An antibody Fv against a Microbacterium YbjQ family protein

The target was a YbjQ family protein from Microbacterium, or possibly one domain of it. The site lay along an exposed helix and the strands beside it. All structures and binding outcomes described here were computed, not measured.

Target sequence: MLVTTMNDVPGATITSVIGEVSGLTVRARNIGAQIGAGFKALGGGELKGLTLQLEQTRAEAVQRLIAVAEAQGANAVVAMRYDSNELDQNFQEVVAYGTAVVISS

Starting Fv: VH: EVQLQQSGPELVKPGASVKISCKASGYTFTDFYMNWMKQSPEKSLEWIGEIFPRSGGTTDNQKFKAKATLTVDKSSSTAYMQLKSLTSEDSAVYYCARFAFRYWGQGTSVTVSS VL: DIVLTQSPASLAVSLGQRATISCRASESVTISHSKFLQWYQQKPGQPPKVLIYAANIVYSGVPARFSGSGSGTDFSLNIHPVEEDDIAMYFCQQDMFQPYTFGGGTKLEIK

In silico complex, binder last:
Amino acid sequence: MLVTTMNDVPGATITSVIGEVSGLTVRARNIGAQIGAGFKALGGGELKGLTLQLEQTRAEAVQRLIAVAEAQGANAVVAMRYDSNELDQNFQEVVAYGTAVVISS
Amino acid sequence: EVQLQQSGPELVKPGASVKISCKASGYTFTDFYMNWMKQSPEKSLEWIGEIFPRSGGTTDNQKFKAKATLTVDKSSSTAYMQLKSLTSEDSAVYYCARFAFRYWGQGTSVTVSS
Amino acid sequence: DIVLTQSPASLAVSLGQRATISCRASESVTISHSKFLQWYQQKPGQPPKVLIYAANIVYSGVPARFSGSGSGTDFSLNIHPVEEDDIAMYFCQQDMFQPYTFGGGTKLEIK
Repeated sequence: MLVTTMNDVPGATITSVIGEVSGLTVRARNIGAQIGAGFKALGGGELKGLTLQLEQTRAEAVQRLIAVAEAQGANAVVAMRYDSNELDQNFQEVVAYGTAVVISS
Repeated sequence: EVQLQQSGPELVKPGASVKISCKASGYTFTDFYMNWMKQSPEKSLEWIGEIFPRSGGTTDNQKFKAKATLTVDKSSSTAYMQLKSLTSEDSAVYYCARFAFRYWGQGTSVTVSS
Repeated sequence: DIVLTQSPASLAVSLGQRATISCRASESVTISHSKFLQWYQQKPGQPPKVLIYAANIVYSGVPARFSGSGSGTDFSLNIHPVEEDDIAMYFCQQDMFQPYTFGGGTKLEIK
């Protein structure tokens, strides 16, 4: 599965547009309190635990996006973007979304 | 295209350890979590844990934390699960699967006999 | 841990009829409009094969006689019309909260 932020795939032709797809991951907004002692034990002066958790949250959203696209028969997602929304005072969502397509080279 | 090829069956004695491999092909190994599942006879599947190959970071099911250790070798696109202190209760088929669980390995049978 | 309870544990259905398999989660596995519940088919000696993603999205290449529905804590897999190739174990699975969990399975047989 190819995932890109471009509207096209150089060297390939979009032969079918399946539609909009998204992958959602939810996390607590108060990350500092959740990562607390475990976070500080990981890095001292560097926020490696927090950075790792944030990177993993984005990666998970993309993996869920790919799962939806694959389920619908796509081999690529174009115009992929991230979005972040508050669900309430305690939670936020991270969404990866784009257009599921079939490409041929 | 996407394939997960697991190592072959293991017949082992109680107290031993085994290391099961899962070789990935047909996709970028470092972009997806690798997950491990246990399926005992007449039981449902149990999730053992996951590893993110890019970072080596793991999340383990607490039930299996003392039993299983997950590792990866990025250069060979291979995930590993080591099971230690084996008992008859560890006799099962073990699967690797890429998140979100569309692509599964063929399974590795582990038989612990006294 | 989220417990997924499937019913029935075993189901015998005549060819061409409808099979309905239920999965109940101990906590909601739905956030906003996202449903974190999958359905798998497993035949003897084979790994599970995904049928339904996110409660109701039928995977491309899965026969149209399979469908999924539900939200919150209650989900269903429907097979209509049932064919001989559908003899298998069926599992639901949630991936909202870790540890990810599976239902106990439902064995489908032809009557």

Numbering is sequential along each chain. Antibody residues are marked HC (heavy chain) or LC (light chain), and unmarked residues belong to the target. Each trial was compared with the reference, the best design up to that point.

At the start, HC Phe32, HC Tyr33, HC Phe52 and HC Phe99 lay along the helix between Gln56 and Ile66. HC Arg98 and HC Arg102 formed salt bridges with Glu70, and LC Asp95 formed one with Arg64. LC Tyr53 and LC Tyr59 covered the end of the helix, while LC Ile31 reached Val26 on a strand.

The first trial made HC R98G + LC Y59S + LC Y100R, and the prediction was that binding went sharply down. The model could no longer place the Fv with confidence. Glycine removed the side chain that had paired with Glu70, and serine removed the ring lying on Glu70 and Ala71. The new arginine put a positive charge where tyrosine had grazed Arg64. Any of these could have hurt, and the starting design remained the reference.

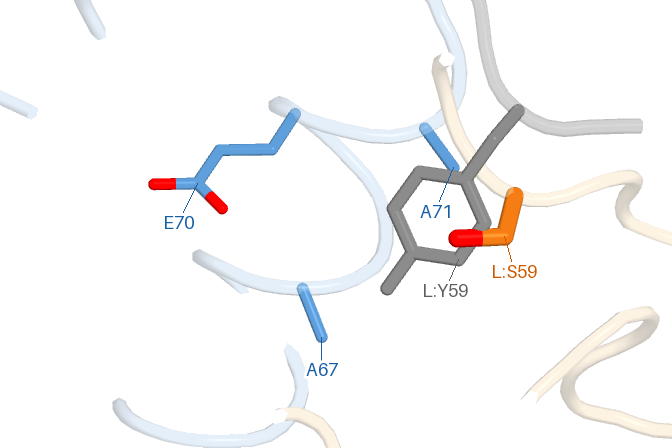
LC Y59S near Ala67, Glu70 and Ala71, with the old side chain gray, the new one orange and target residues blue. Here and below, any dashes link polar atoms that lie close in one sampled model; the description keeps to bonds found in a majority of the models.

With LC I31W + LC D95W, the modelled interaction was undermined. LC Trp31 left Val26 for Leu24 and Leu87. LC Trp95 kept the backbone hydrogen bond to Arg64 but could only rest against the side chain that aspartate had paired with. LC Tyr53 gained a hydrogen bond to the Arg64 backbone, and LC Tyr59 slipped off Glu70. The lost charge pair seemed the likeliest cost, and neither substitution was kept.

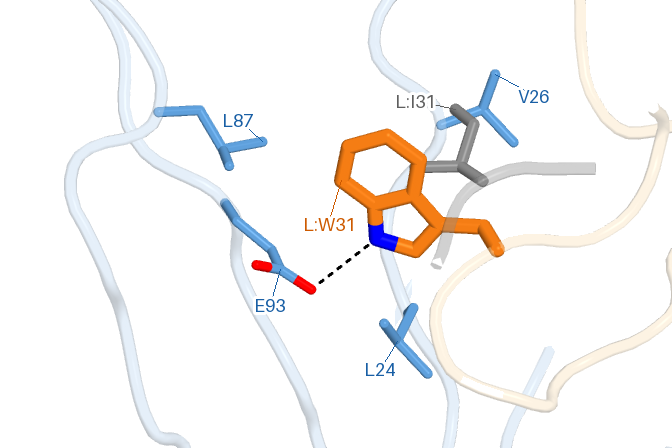
LC I31W beside Leu24, Val26, Leu87 and Glu93.

When HC Y33F + LC I31Y + LC S32K was introduced, the computed verdict was improvement. Without the hydroxyl, HC Phe33 extended its packing from Gln56 to Ala59, Glu60 and Gln63. LC Tyr31 held on to Val26 while adding Leu24 and Leu87, and LC Lys32 formed a salt bridge with Glu93 where serine had only brushed Leu87. Together these apparently outweighed HC Glu50 coming close to the like-charged Glu60 and LC Tyr59 leaving Glu70. All three went into the new reference.

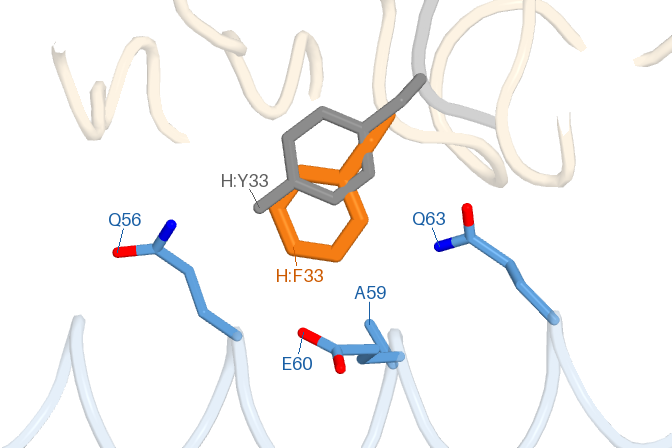
HC Y33F against Gln56, Ala59, Glu60 and Gln63.

Compared with that reference, the Fv carrying HC F33W + HC F52A + HC G57L showed a large loss of predicted affinity. HC Trp33 kept most of the phenylalanine's contacts but not Ala59, and HC Ala52 lost Ala59 too. HC Leu57 merely skimmed Leu52 and Gln56. Uncovering Ala59, whose small side chain lets a ring lie close to the helix, may have been the problem. The set was dropped.

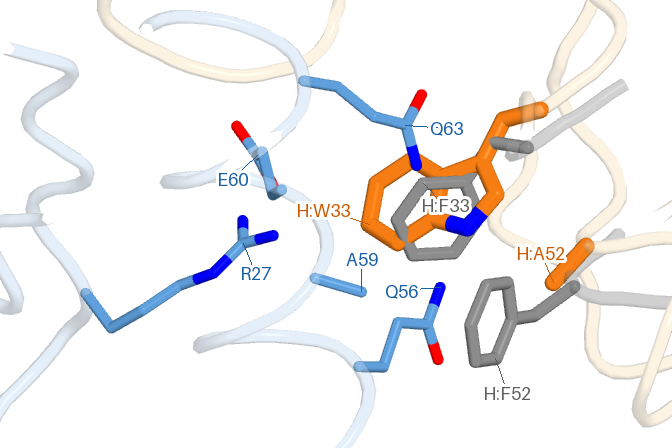
HC F33W and HC F52A, with Arg27, Gln56, Ala59, Glu60 and Gln63.

For HC R98P + HC F99I, the computed call was binding far down, and the pair was discarded. No reliable pose emerged. Proline could not replace the salt bridge to Glu70 and may have distorted CDR-H3, while isoleucine lacked the flat face that had spanned Glu60, Gln63 and Arg64.

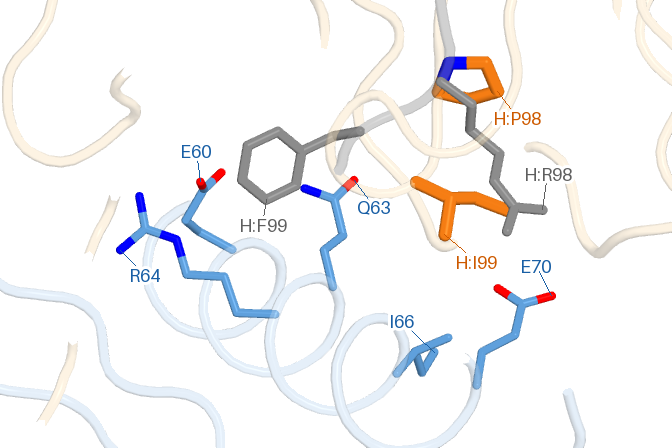
HC R98P and HC F99I, with Glu60, Gln63, Arg64, Ile66 and Glu70.

HC D31Y + LC S60L left the predicted interaction essentially undisturbed. Both positions bonded through their backbones, HC 31 to Gln63 and LC 60 to the main chain of Ala71, and both bonds survived. That probably explained why such different side chains were tolerated. The reference stayed as it was.

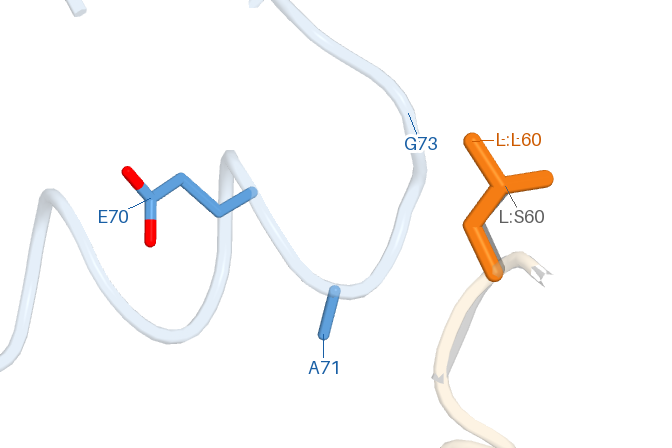
LC S60L near Glu70, Ala71 and Gly73.

On introducing HC F33S + HC T59H, the predicted verdict was severe impairment, with no dependable pose. Serine was too small to cover the helix from Gln56 to Gln63 as phenylalanine had, and histidine replaced a threonine that had hydrogen bonded to Gln56. The two effects could not be separated, and neither change was kept.

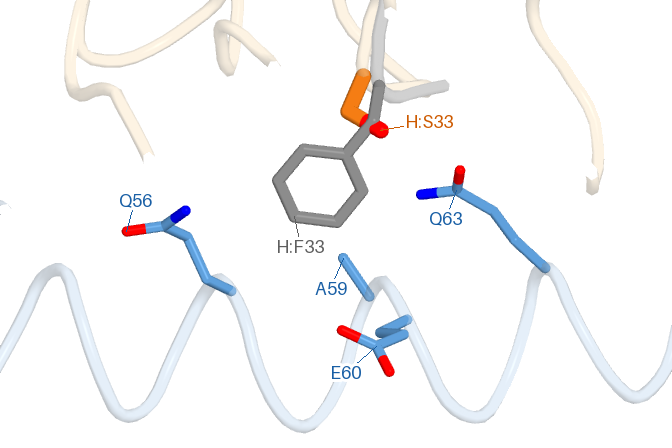
HC F33S laid onto the earlier design's pose, with Gln56, Ala59, Glu60 and Gln63.

Against the reference, HC S55H + LC I57Y showed no real change in predicted affinity. Both rings turned glancing contacts into packing, HC His55 on Leu52 and LC Tyr57 on Val68 and Gln72. HC Arg54 also paired with Glu55, but LC Ser60 lost its backbone bond to Ala71. Gains and loss may have cancelled, and the pair was not carried forward.

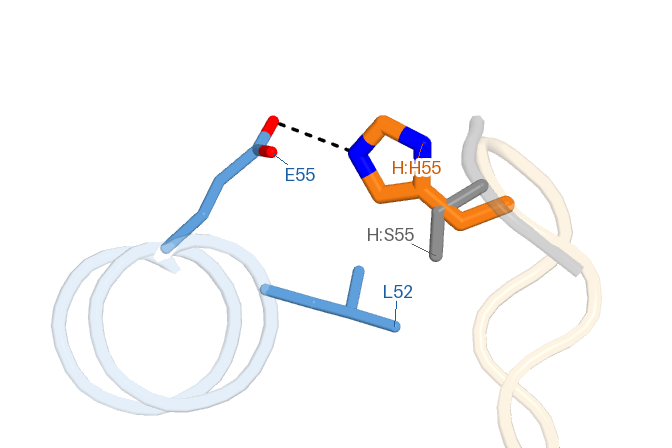
HC S55H beside Leu52 and Glu55.

The prediction for HC F33M + LC V58I was flat, so the reference stood. HC Met33 gave up Ala59 but still lay on Gln56, Glu60 and Gln63, suggesting that a long, flexible nonpolar chain could stand in for the ring. LC Ile58, like the valine, hardly reached Ala71.

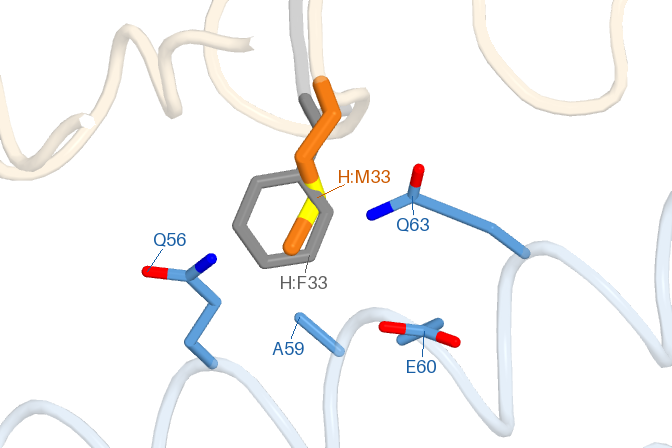
HC F33M against Gln56, Ala59, Glu60 and Gln63.

With HC E50R + LC I57K, the computed interaction was about as strong as before. HC Arg50 turned the like-charge approach to Glu60 into a salt bridge and hydrogen bonded to Gln56. However, LC Lys57 lost the isoleucine's faint contacts, HC Arg102 let go of Glu70, and LC Tyr53 shifted from Ala67 to Ala71. A sensible charge reversal thus brought no net gain in this pairing, which was set aside.

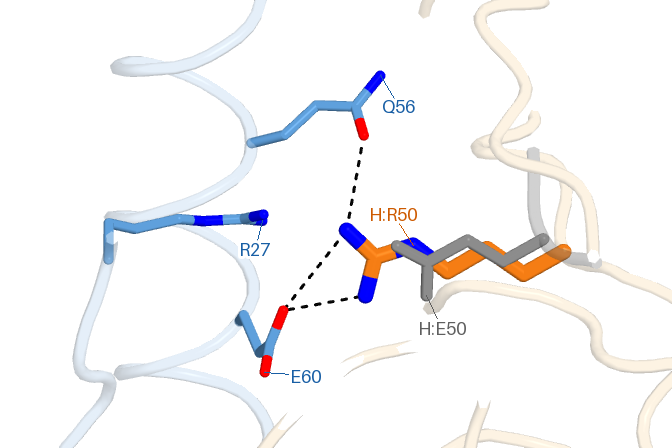
HC E50R with Arg27, Gln56 and Glu60.

When HC T58I + HC Y103F was introduced, the predicted verdict was no appreciable change. HC Ile58 lost the threonine's marginal contacts with Gly38 and Gln56, and HC Phe103 only grazed Glu70, as tyrosine had. Little seemed to depend on either hydroxyl, and the reference was retained.

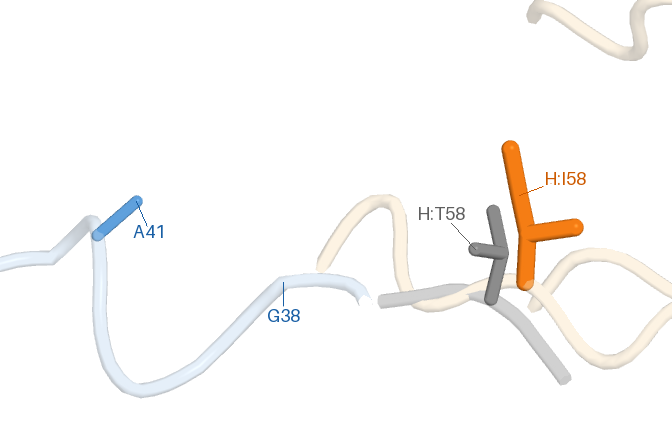
HC T58I near Gly38 and Ala41.

Relative to the reference, the Fv carrying HC T58D + HC R98F + LC Y53F showed a large loss of computed affinity and could not be placed reliably. HC 58 had been peripheral, and LC 53 kept the kind of ring that had covered Ala67 and Val68. Suspicion therefore fell on losing the Glu70 partner at HC 98, as in the earlier replacements there. None of the three was kept.

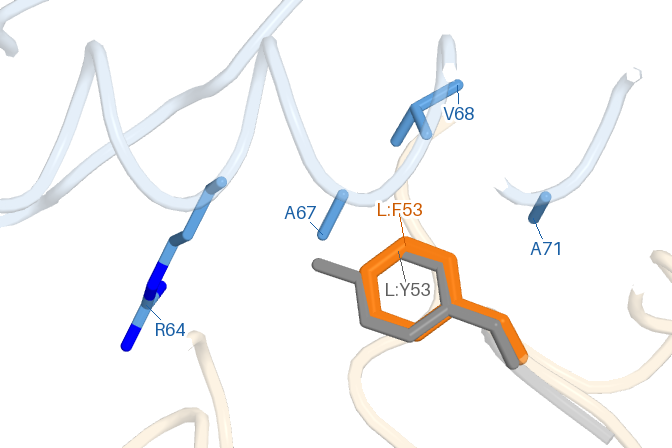
LC Y53F with Arg64, Ala67, Val68 and Ala71.

For HC G57D + LC Y59W, the computed call was binding up. HC Asp57 packed against and hydrogen bonded to Gln56, which glycine had scarcely reached. LC Trp59 spread over Ala67, Glu70 and Ala71, where tyrosine had been covering only Ala71. The two alanines probably offered a low, nonpolar surface well suited to an indole. Although HC Arg102 lost its salt bridge to Glu70, this design became the reference.

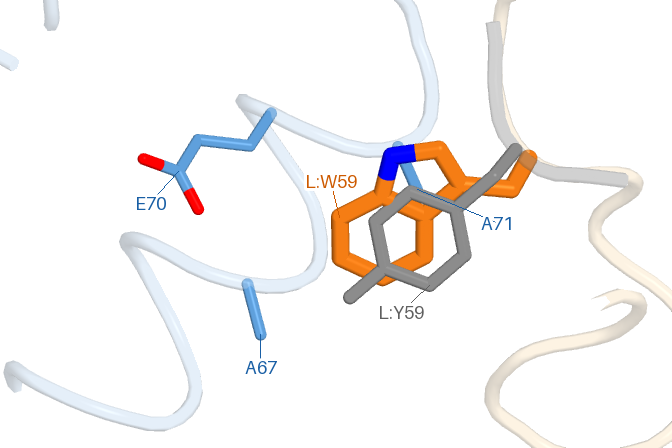
LC Y59W over Ala67, Glu70 and Ala71.

With HC F33Y + HC D57S, the predicted interaction was weakened. HC Tyr33 kept its backbone bond to Gln63 but packed only on Glu60, no longer on Gln56 or Gln63. HC Ser57 lost the hydrogen bond and packing that aspartate had made with Gln56. Both substitutions loosened the hold on that glutamine, a plausible cause, and both were dropped.

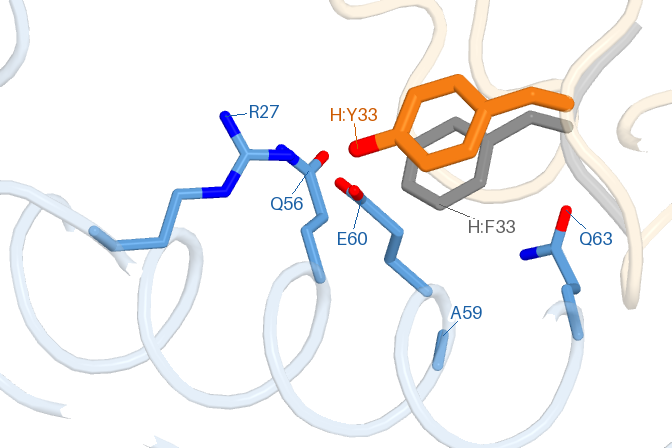
HC F33Y with Arg27, Gln56, Ala59, Glu60 and Gln63.

On introducing HC F33T + LC D95W, the modelled verdict was severe impairment, and the pose became uncertain. Short, polar threonine was unlikely to reproduce the phenylalanine's packing, and tryptophan again removed the charge facing Arg64. Both echoed earlier unfavorable trials, and the reference was unchanged.

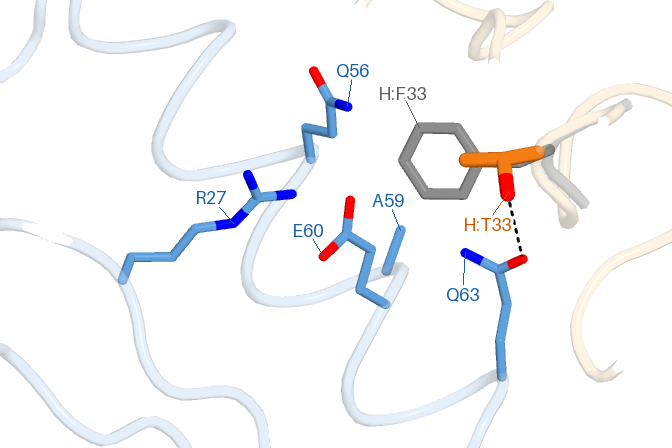
HC F33T with Arg27, Gln56, Ala59, Glu60 and Gln63.

Compared with the reference, HC A100P + LC F36Y showed a gain in predicted affinity. HC Pro100 packed on Gln63 and Ala67, where alanine had just brushed Ala67, and may also have stiffened CDR-H3. LC Tyr36 kept its ring on Arg64, while its new hydroxyl hydrogen bonded to the Leu24 backbone. Each added a contact without surrendering one, and both entered the reference.

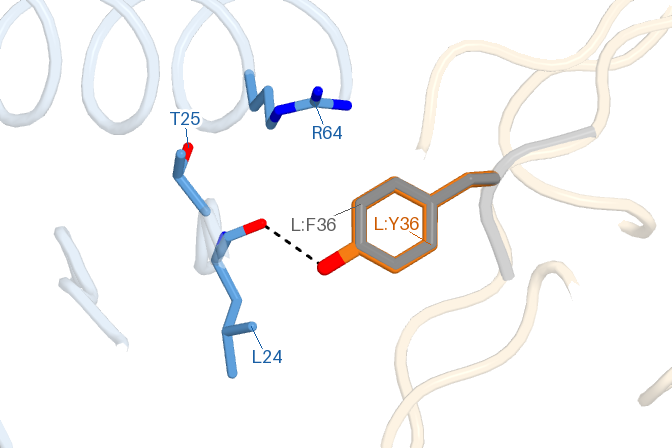
LC F36Y with Leu24, Thr25 and Arg64.

The prediction for HC Y103R + LC F97D was binding down, and the pair was rejected. HC Arg103 formed no salt bridge with nearby Glu70, and LC 97 had no steady contact before or after. The losses appeared elsewhere, as HC Arg98 released Glu70 and LC Tyr31 lost a hydrogen bond it had been making to Glu93. Crowding of positive charge might have displaced HC Arg98, but the contacts did not explain the second loss.

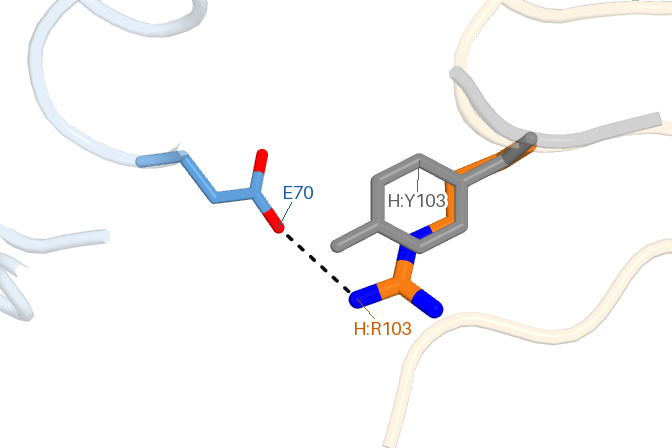
HC Y103R near Glu70.

LC V29I + LC S34A left the computed interaction about the same. LC 29 stayed clear of the target, and LC Ala34 packed on Leu24, which serine had only skimmed. That extra nonpolar contact was apparently too small to matter, and neither substitution was adopted.

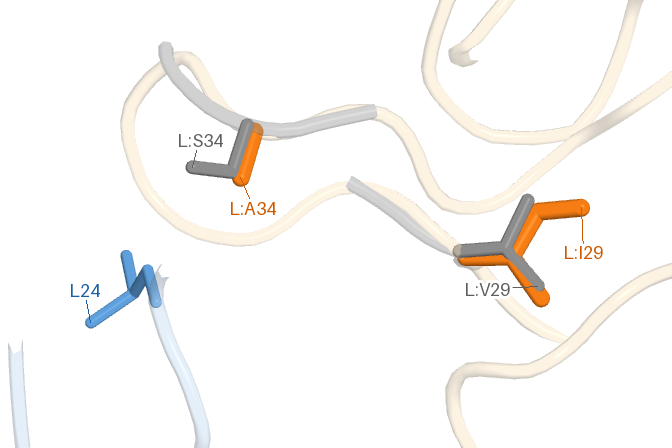
LC S34A and LC V29I, with Leu24.

The best design overall carried HC Y33F + HC G57D + HC A100P + LC I31Y + LC S32K + LC F36Y + LC Y59W. It was predicted to bind far better than the start, with a confidently modelled interface.

Final Fv: VH: EVQLQQSGPELVKPGASVKISCKASGYTFTDFFMNWMKQSPEKSLEWIGEIFPRSGDTTDNQKFKAKATLTVDKSSSTAYMQLKSLTSEDSAVYYCARFPFRYWGQGTSVTVSS VL: DIVLTQSPASLAVSLGQRATISCRASESVTYKHSKYLQWYQQKPGQPPKVLIYAANIVWSGVPARFSGSGSGTDFSLNIHPVEEDDIAMYFCQQDMFQPYTFGGGTKLEIK

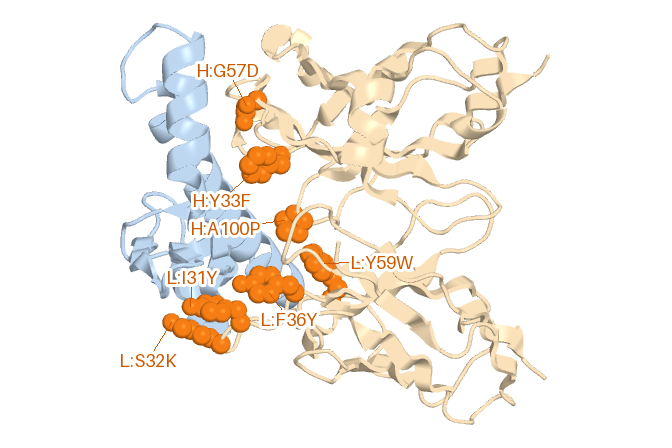
The final complex, with the target pale blue, the Fv pale orange and side chains that differ from the start as orange spheres.

Because substitutions always came in groups, the credit given to any one was an inference. Along the helix, the predictions favored broad nonpolar side chains: phenylalanine at HC 33, with methionine tolerated, the rings of HC Phe32, HC Phe52 and HC Phe99, proline at HC 100, and LC Tyr53 and LC Trp59 around Ala67. On the strands they favored LC Tyr31 over Leu24, Val26 and Leu87. They also favored well-placed polar partners: HC Arg98 for Glu70, LC Asp95 for Arg64, LC Lys32 for Glu93, HC Asp57 for Gln56 and LC Tyr36 for the Leu24 backbone. HC Arg54 paired with Glu55 in the final model, while the HC Arg102 salt bridge appeared dispensable.

The predictions argued against replacing HC Arg98, putting tryptophan at LC 95, placing a small polar residue at HC 33 or stripping the ring from HC 52 or LC 59. Extra bulk at the rim, or at positions bonded only through the backbone, brought no predicted benefit.